# Editing a minibinder against a bacterial DUF2384 domain-containing protein

The target was a bacterial DUF2384 domain-containing protein.

Target sequence: MDRNSTENNKKKWEALVDFISLKFGDGKKLDLQAILFLIGVNELGQGYRDFTKDEKINLLHIAICKLLSRYGYYEYIGKDEDGWPHWKTNTTLPPLKGGEQTILMKEASILYFSESGIDF

Starting binder sequence: PNSLAYYLKNPEFREVFESLAEDDPDFGFDDETFDAFDSLLKKLESYGPDKTFIEILKDLQKQQ

Modelled complex:
């Protein structure tokens, strides 16, 4: 892995987090879990209604599947009757190890927002 | 299919969250985390209940 590429992703991740935290963090720095939650809410498309604890966990799972689908780890298979999107795992790829998943999710988060037209 | 028990029984889902927890000491499903999520939703709703999160971010960038 190119060291300059890794350092640029660290800087971009921090810039993304700072941008979102300034608007929504109420003086606190948001973490990866909060960013994933927000992506899940955006992907579900049901606004900002009250979500149960189970629904909040599902929102995190939706975000993870969406982000890692960029790298082929998940394949979108459609929405259920309640409008929740679903994925299946691509079993032809080796499983991601510890820090590899986090690195890819941060990279994919950067791309998710930048490709949506957000400057940070 | 939105139950916590459902998601914890899925080995793919559990493995994904276990991997995250190894890298992030703050990752978890405690009440403080869920309360923080509710606060984010309230904040987003205050900017525009009919706007997507991306639309809100774009609107906020235009104000600067």
């Amino acid at each position: 892995m190119d060291r300059n590429s890794t350092e640029n992703n660290k800087k971009k991740w921090e810039a993304l987090v700072d941008f979102i935290s300034l608007k929504f963090g109420d003086g606190k720095k948001l973490d990866l879990q909060a960013i994933l939650f927000l992506i899940g809410v955006n992907e579900l498309g049901q606004g900002y209604r009250d979500f149960t604890k189970d629904e909040k966990i599902n929102l995190l799972h939706i975000a993870i599947c969406k982000l890692l689908s960029r790298y082929g780890y998940y394949e979108y298979i459609g929405k259920d009757e309640d409008g929740w999107p679903h994925w299946k795992t691509n079993t032809t790829l080796p499983p991601l190890k510890g820090g590899e998943q986090t690195i890819l999710m941060k990279e994919a988060s950067i791309l998710y927002f930048s490709e949506s037209g957000i400057d940070f | 299919p939105n139950s916590l028990a459902y998601y914890l029984k899925n080995p793919e889902f559990r493995e994904v969250f276990e991997s995250l927890a190894e890298d992030d000491p703050d990752f978890g499903f405690d009440d403080e985390t869920f309360d923080a999520f509710d606060s984010l939703l309230k904040k987003l709703e205050s900017y525009g209940p009919d706007k997507t999160f991306i639309e809100i971010l774009k609107d906020l960038q235009k104000q600067q």

All structures and binding outcomes here were predicted by computer, not measured.

## Variant 1: E12R and F37L

Together, E12R and F37L were predicted to strengthen binding. In binder helix 2, Glu12 had hydrogen-bonded to target Thr89; the longer arginine lay against Tyr73, Tyr74 and Thr89 and bonded to the target backbone at Asn90, Leu93 and Pro94. In helix 3, Leu37 retained contact with target Phe37 and Lys56 but gave up Gln33 and Leu60. Neither edit could be credited alone, and this variant became the working design.

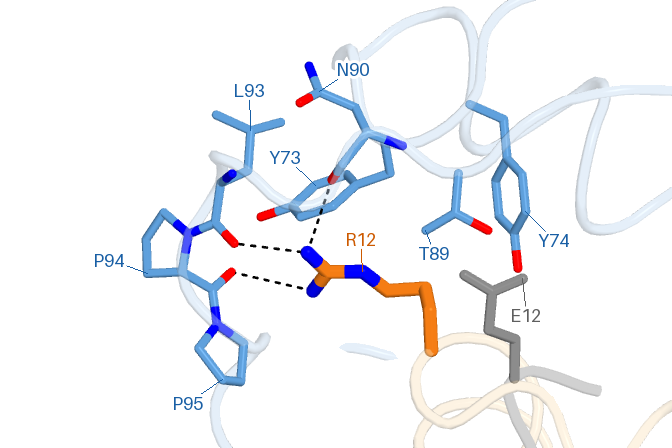
E12R, with the old side chain in gray, the new one in orange, and target residues including Tyr73, Tyr74 and Thr89 in blue. Here and below, any dashes link polar atoms that lie close in one sampled model; a bond that most other predictions lack is treated as absent in the text.

## Variant 2: T33F, A36K and L41I

The helix 3 edits T33F, A36K and L41I brought a predicted gain. Binder Phe33 reached target Leu60, which threonine had not. Lys36 formed a salt bridge with target Asp31 and a hydrogen bond with Gln33, where alanine had lacked a steady partner. These additions may have outweighed Ile41's loss of target Val41 and Phe51. The binder also shifted, its Tyr6 bonding to target Asp54 and its Arg12 meeting target His61. All three edits entered the working design.

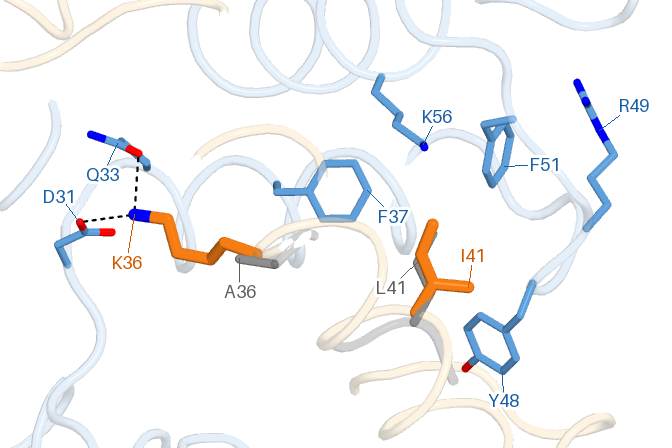
L41I and A36K with target Asp31, Gln33, Phe37, Tyr48 and Phe51.

## Variant 3: F34L, F53Y and Q61D

With F34L, F53Y and Q61D, predicted binding was much weaker. In helix 3, the smaller Leu34 no longer reached target Ile57. In helix 4, Asp61 lost glutamine's contacts with target Phe19 and Ile118 and placed a negative charge near Asp119, probably a repulsive pairing. Binder Tyr53 added a hydrogen bond to the backbone of target Leu38, but the variant was discarded.

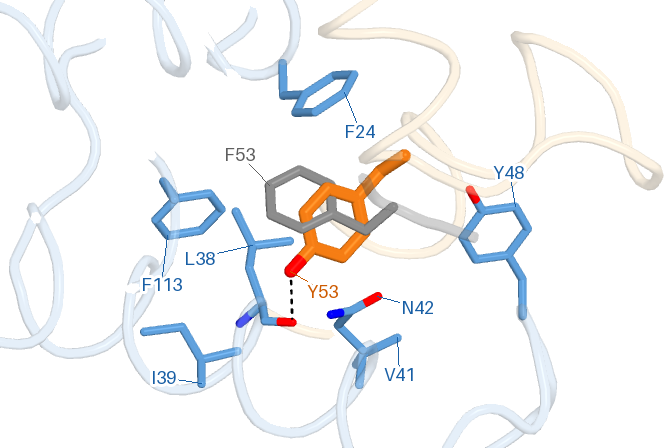
F53Y among target Phe24, Leu38, Asn42 and Phe113.

## Variant 4: R12Y and E22A

R12Y and E22A were computed to be strongly unfavorable. In the working design, Arg12 rested against target His61 and hydrogen-bonded to His86; tyrosine sat instead by target Thr89, Thr91 and Pro95. Farther along helix 2, alanine could not replace Glu22's hydrogen bonds to target Gly99 and Thr102. Either loss could have mattered, and neither edit was kept.

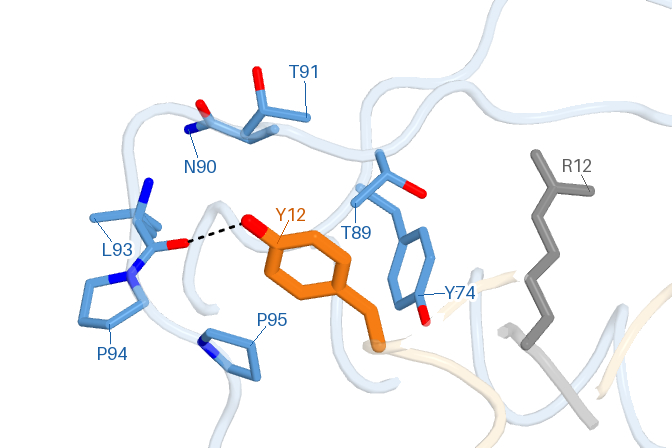
R12Y near target Thr89, Thr91 and Pro95, with the old binder overlaid on the new pose.

## Variant 5: F27G and L57Q

A large predicted loss followed F27G and L57Q. Glycine removed the binder loop's ring contact with target Gln33 and probably made that loop more flexible. In helix 4, Leu57 had nestled among target Phe19, Phe24, Phe113 and Ile118. Glutamine lost Phe113 and brought a polar amide into these oily surroundings, a likely mismatch. The working design stood.

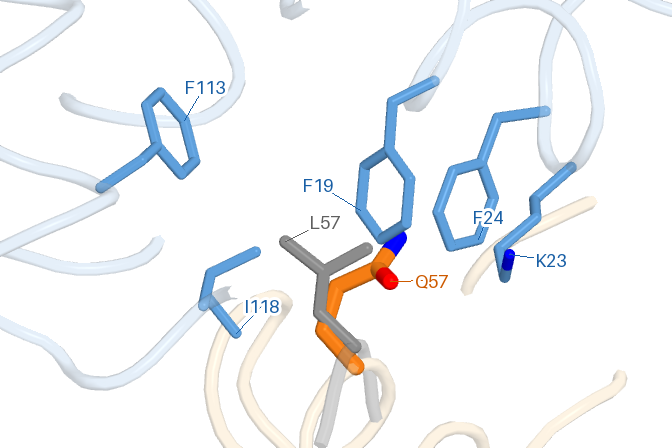
L57Q with target Phe19, Phe24, Phe113 and Ile118.

## Variant 6: E15D and E22D

E15D and E22D were predicted to weaken binding and were dropped. Both preserved charge while shortening a helix 2 side chain. Binder Asp15 lost the hydrogen bonds to target His61 and Tyr74, and binder Asp22 touched target Gly98 without bonding to Gly99 or Thr102. Negative charge apparently was not enough without glutamate's reach.

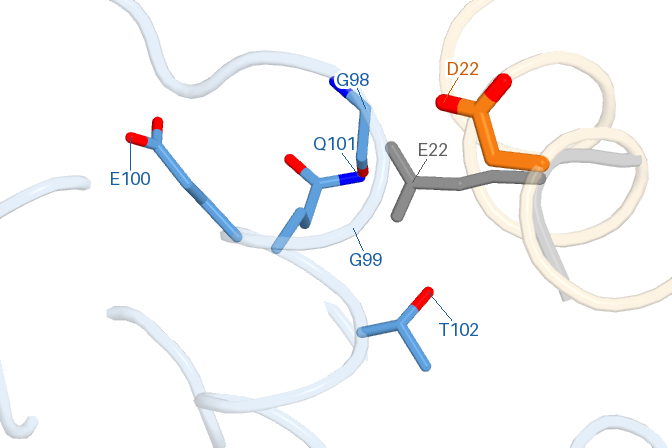
E22D beside the target segment from Gly98 to Thr102.

## Variant 7: L20Y and K58Y

Predicted binding was weaker with L20Y and K58Y. In helix 2, Tyr20 exchanged target Leu60 for Leu36 and bonded to the backbone of Gln33. In helix 4, Tyr58 stayed against target Ile118 but lacked lysine's hydrogen bond to the Ser116 backbone. The new contacts seemingly did not repay the losses, and the working design was retained.

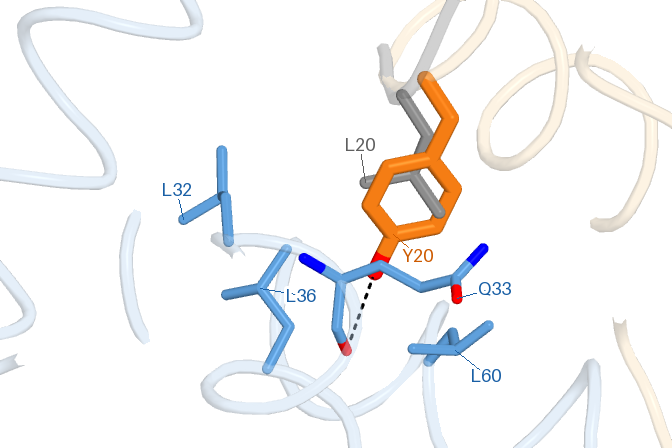
L20Y with target Leu32, Gln33, Leu36 and Leu60.

## Variant 8: R12Y and L37Y

Pairing R12Y with L37Y was predicted to be highly damaging. Binder Tyr12 again left target His61 and His86, this time for the stretch from Thr89 to Pro95. Binder Tyr37 traded target Lys56 for Ala34, and the pose moved. Although well supplied with new contacts, the variant was rejected, suggesting that the choice of partners mattered more than their abundance.

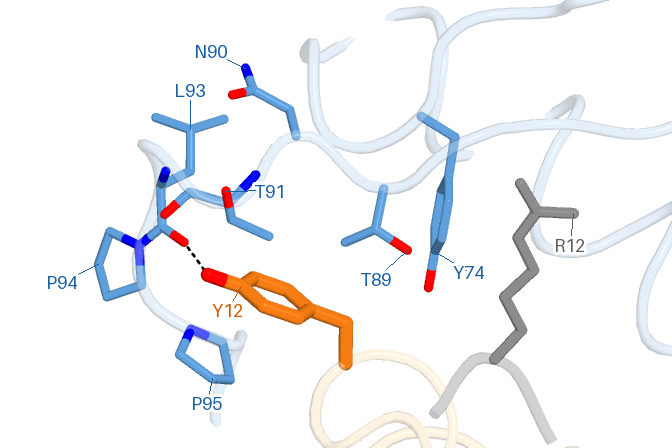
R12Y with target Thr89, Thr91, Leu93 and Pro95, the old binder superimposed on the new pose.

## Variant 9: F34V, D38E and L44I

F34V, D38E and L44I, all in helix 3, were predicted to weaken binding greatly. Binder Glu38 preserved the salt bridge to target Lys56, and Ile44 kept leucine's target partners Phe24, Leu38 and Tyr48. Binder Val34, however, lost target Ile57, as leucine had earlier. That made the missing ring the likeliest cause, though the binder also shifted. None of the edits was carried forward.

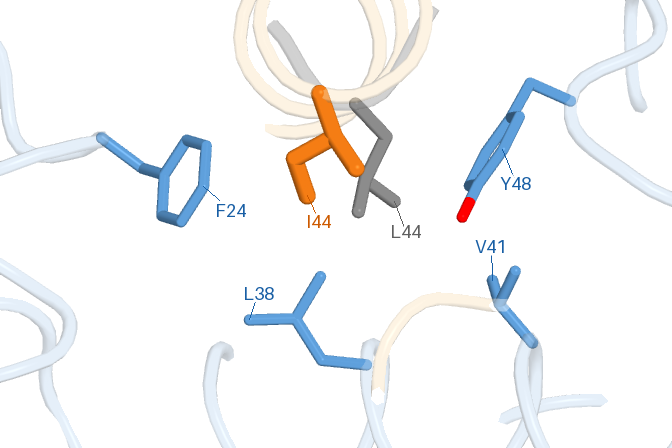
L44I against target Phe24, Leu38, Val41 and Tyr48.

## Variant 10: L20A and L57A

L20A and L57A produced a large predicted loss and were set aside. Binder Leu20 had touched target Leu32, Gln33 and Leu60, whereas alanine only grazed Gln33. Binder Ala57 fell short of target Phe24 and Phe113. A methyl group probably left too much nonpolar surface uncovered at one or both sites.

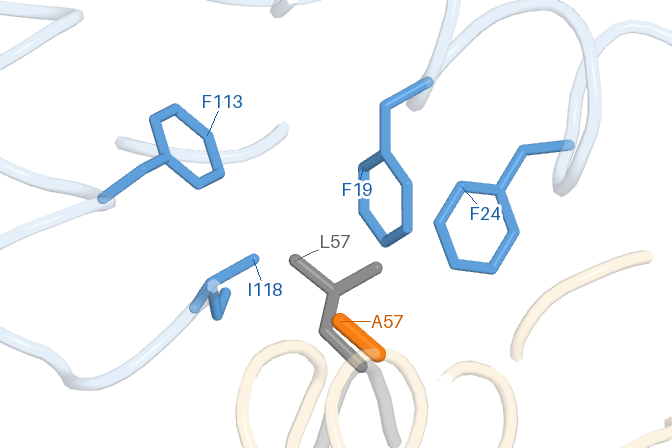
L57A facing target Phe19, Phe24, Phe113 and Ile118.

## Variant 11: P1I, E15S and L57W

The combination of P1I, E15S and L57W was computed to be very unfavorable. At the binder's N-terminus, Ile1 gained target Asp54, Asn58 and Trp84. Binder Ser15 bonded to target Gln101 in place of His61 and Tyr74, while Trp57 reached target Leu16 and Ile20 but left Phe24. The lost glutamate bonds or tryptophan's bulk may have been responsible. The working design was unchanged.

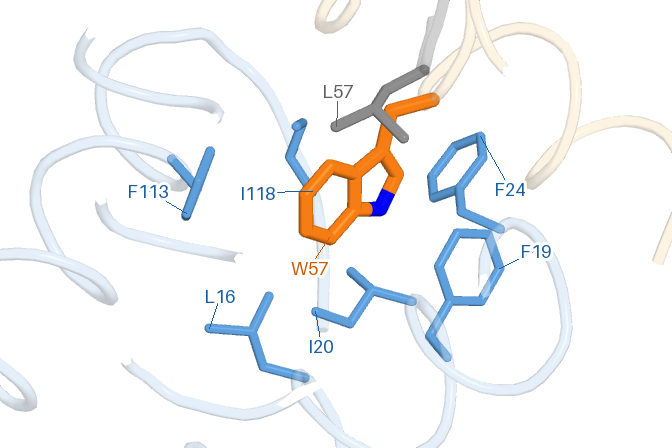
L57W among target Leu16, Phe19, Ile20, Phe24 and Phe113.

## Variant 12: R12N and E22T

R12N and E22T gave a predicted loss and were not adopted. Binder Asn12 still touched target His61 but made no hydrogen bond to His86, and Thr22 merely brushed target Gly98 and Gly99. Both replacements were polar, yet apparently too short to reproduce the earlier bonds.

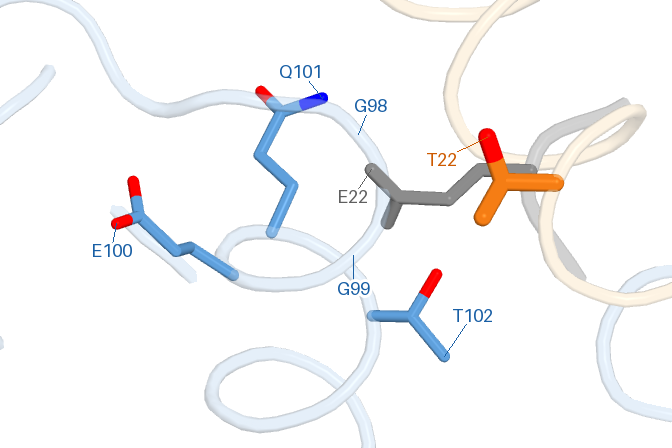
E22T near target Gly98, Gly99 and Thr102.

## Variant 13: D31N, L37A and L40F

With D31N, L37A and L40F in helix 3, predicted binding was weaker. Binder Asn31 remained marginal to the interface, Ala37 kept target Phe37 and Lys56, and Phe40 added target Phe24. These local contacts did not explain the result, although elsewhere binder Arg12 parted from target His61, and binder Tyr6 and Phe13 from target Asp54. The edits were dropped.

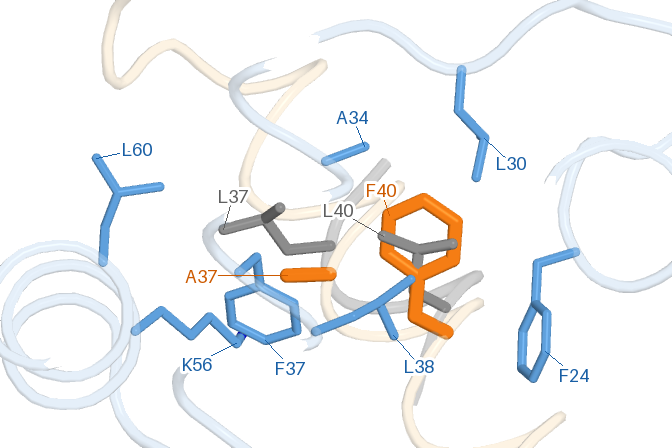
L40F and L37A with target Phe24, Leu30, Phe37, Leu38 and Lys56.

## Variant 14: F13Y and F53V

F13Y and F53V were predicted to be tolerated, leaving binding about the same. In helix 2, Tyr13 exchanged target Asp54 for His61 and hydrogen-bonded to Asn58. In helix 4, Val53 lost target Phe24 and Phe113 but leaned on Val41 and Tyr48. Each edit may have been neutral, or their effects may have cancelled. The working design kept both phenylalanines.

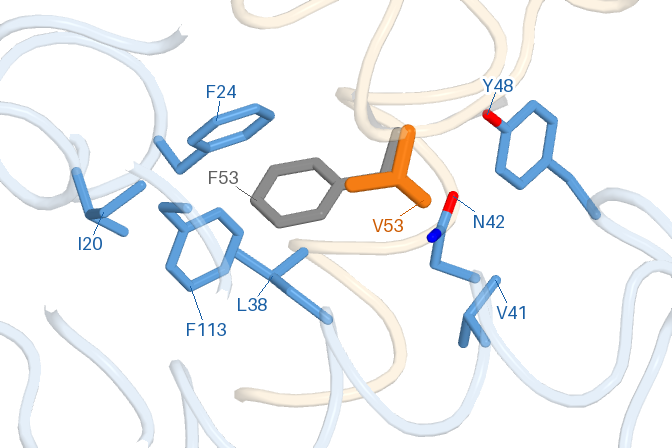
F53V with target Phe24, Leu38, Val41, Asn42 and Tyr48.

## Variant 15: Y6M, E22K and F34L

Y6M, E22K and F34L were predicted to be severely damaging. In helix 1, Met6 lost tyrosine's hydrogen bond to target Asp54. Binder Lys22 found no lasting partner, and Leu34 once more missed target Ile57. Every edit removed an interaction, so the blame could not be apportioned, and none was kept.

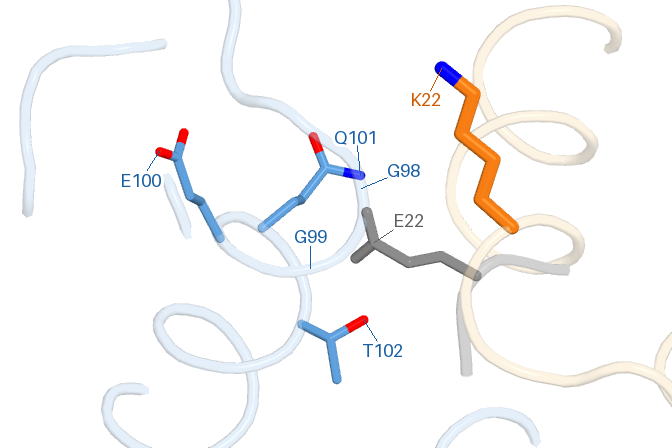
E22K beside target Gly98, Gly99, Glu100 and Thr102.

## Variant 16: T52L and I56E

Predicted binding was far weaker after T52L and I56E. Binder position 52, in the loop before helix 4, only skimmed the target with either side chain. Binder Glu56 abandoned target Tyr48 for Phe24 and a salt bridge with Lys23. The bridge may not have repaid the cost of moving a charge from water to a partly nonpolar surface. The variant was discarded.

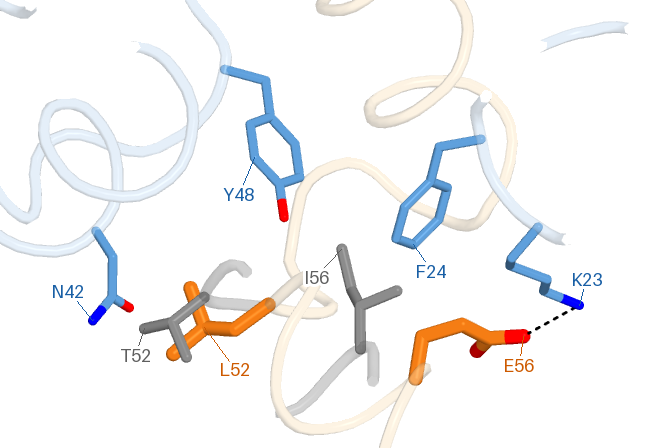
I56E and T52L with target Lys23, Phe24, Asn42 and Tyr48.

## Variant 17: L20F and I41L

L20F and I41L were computed to be favorable. Binder Phe20 exchanged target Leu32 for Leu36, kept Gln33 and, unlike tyrosine earlier, held on to Leu60. Restoring the starting leucine at binder position 41 recovered target Phe51. A better nonpolar fit at either site could explain the gain, which came even though binder Glu22 lost its bonds to target Thr102. Both edits joined the working design.

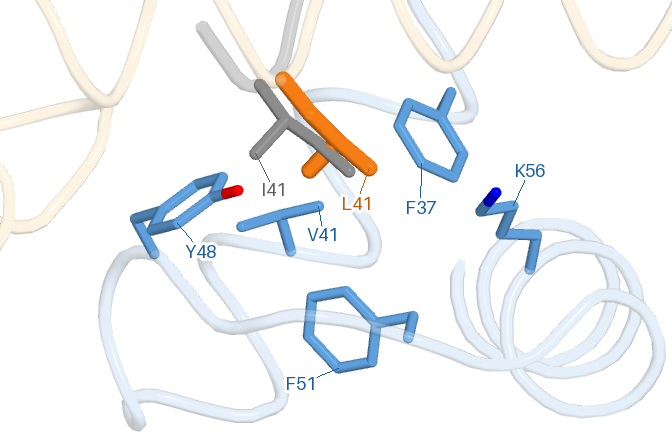
I41L with target Phe37, Val41, Tyr48 and Phe51.

## Variant 18: R12E and F33V

Against the updated working design, R12E and F33V caused a large predicted loss. Binder Glu12 made no stable contact where arginine had engaged target His61 and His86, and Val33 did not extend to target Leu60. Both edits undid features of earlier gains, and both were rejected.

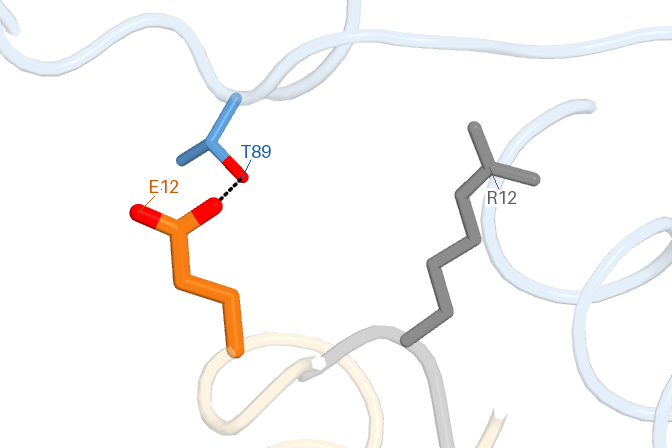
R12E near target Thr89, with the old binder overlaid on the new pose.

## Variant 19: E15R and F20L

E15R and F20L were predicted to weaken binding sharply. Binder Arg15 bonded to the backbone of target Leu96 instead of to His61 and Tyr74. Binder Leu20 touched only target Leu32, surrendering Gln33, Leu36 and Leu60. The binder's unedited Arg12 also lost target His61 and His86, suggesting a wider disturbance of helix 2. Neither edit was retained.

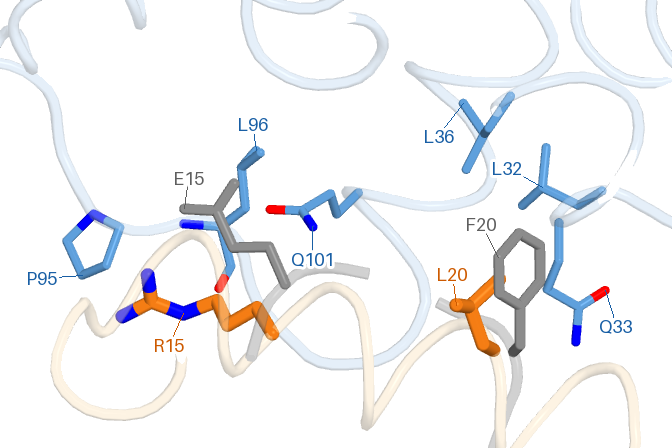
E15R and F20L with target Leu32, Gln33, Leu36 and Leu96, the old binder superimposed on the new pose.

## The final design and what the predictions favored

Variant 17 was the best design overall, with predicted binding far stronger than at the start and a confidently modelled interface. It carried E12R, L20F, T33F, A36K and F37L, position 41 having returned to leucine.

Final binder sequence: PNSLAYYLKNPRFREVFESFAEDDPDFGFDDEFFDKLDSLLKKLESYGPDKTFIEILKDLQKQQ

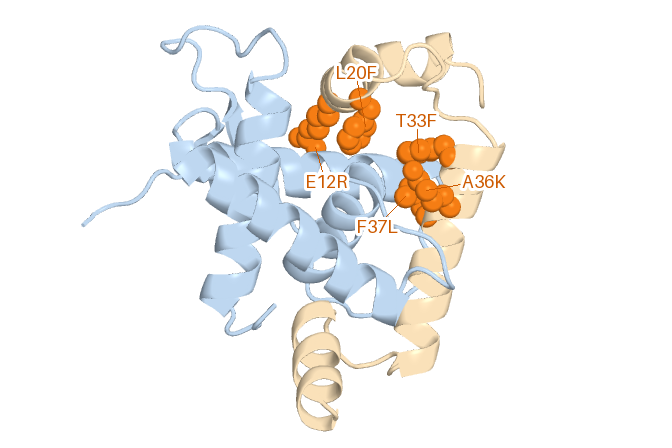
The final complex, with the target in pale blue, the binder in pale orange, and side chains that differ from the start as orange spheres.

Because edits always came in groups, preferences at single positions remained inferences. The predictions favored phenylalanine at binder positions 20, 33 and 34, covering the target surface around Leu36, Ile57 and Leu60. They favored leucine at binder positions 37 and 41, beside target Phe37, and at 57, among target Phe19, Phe113 and Ile118, where smaller, larger and polar replacements all accompanied large losses. Binder Leu40, Leu44 and Phe53 extended this nonpolar face, although F53V was tolerated alongside F13Y.

Around that face, the predictions favored long charged side chains on the binder: Arg12 for target His61 and His86, Glu15 for target His61 and Tyr74, Glu22 for the target backbone near Gly99, and Lys36 for target Asp31. They disfavored shortening or reversing the charge of binder residues 12, 15 and 22, and trimming the rings at 20, 33 and 34. They also argued against acidic side chains at binder position 56, near target Phe24, and at binder position 61, next to target Asp119.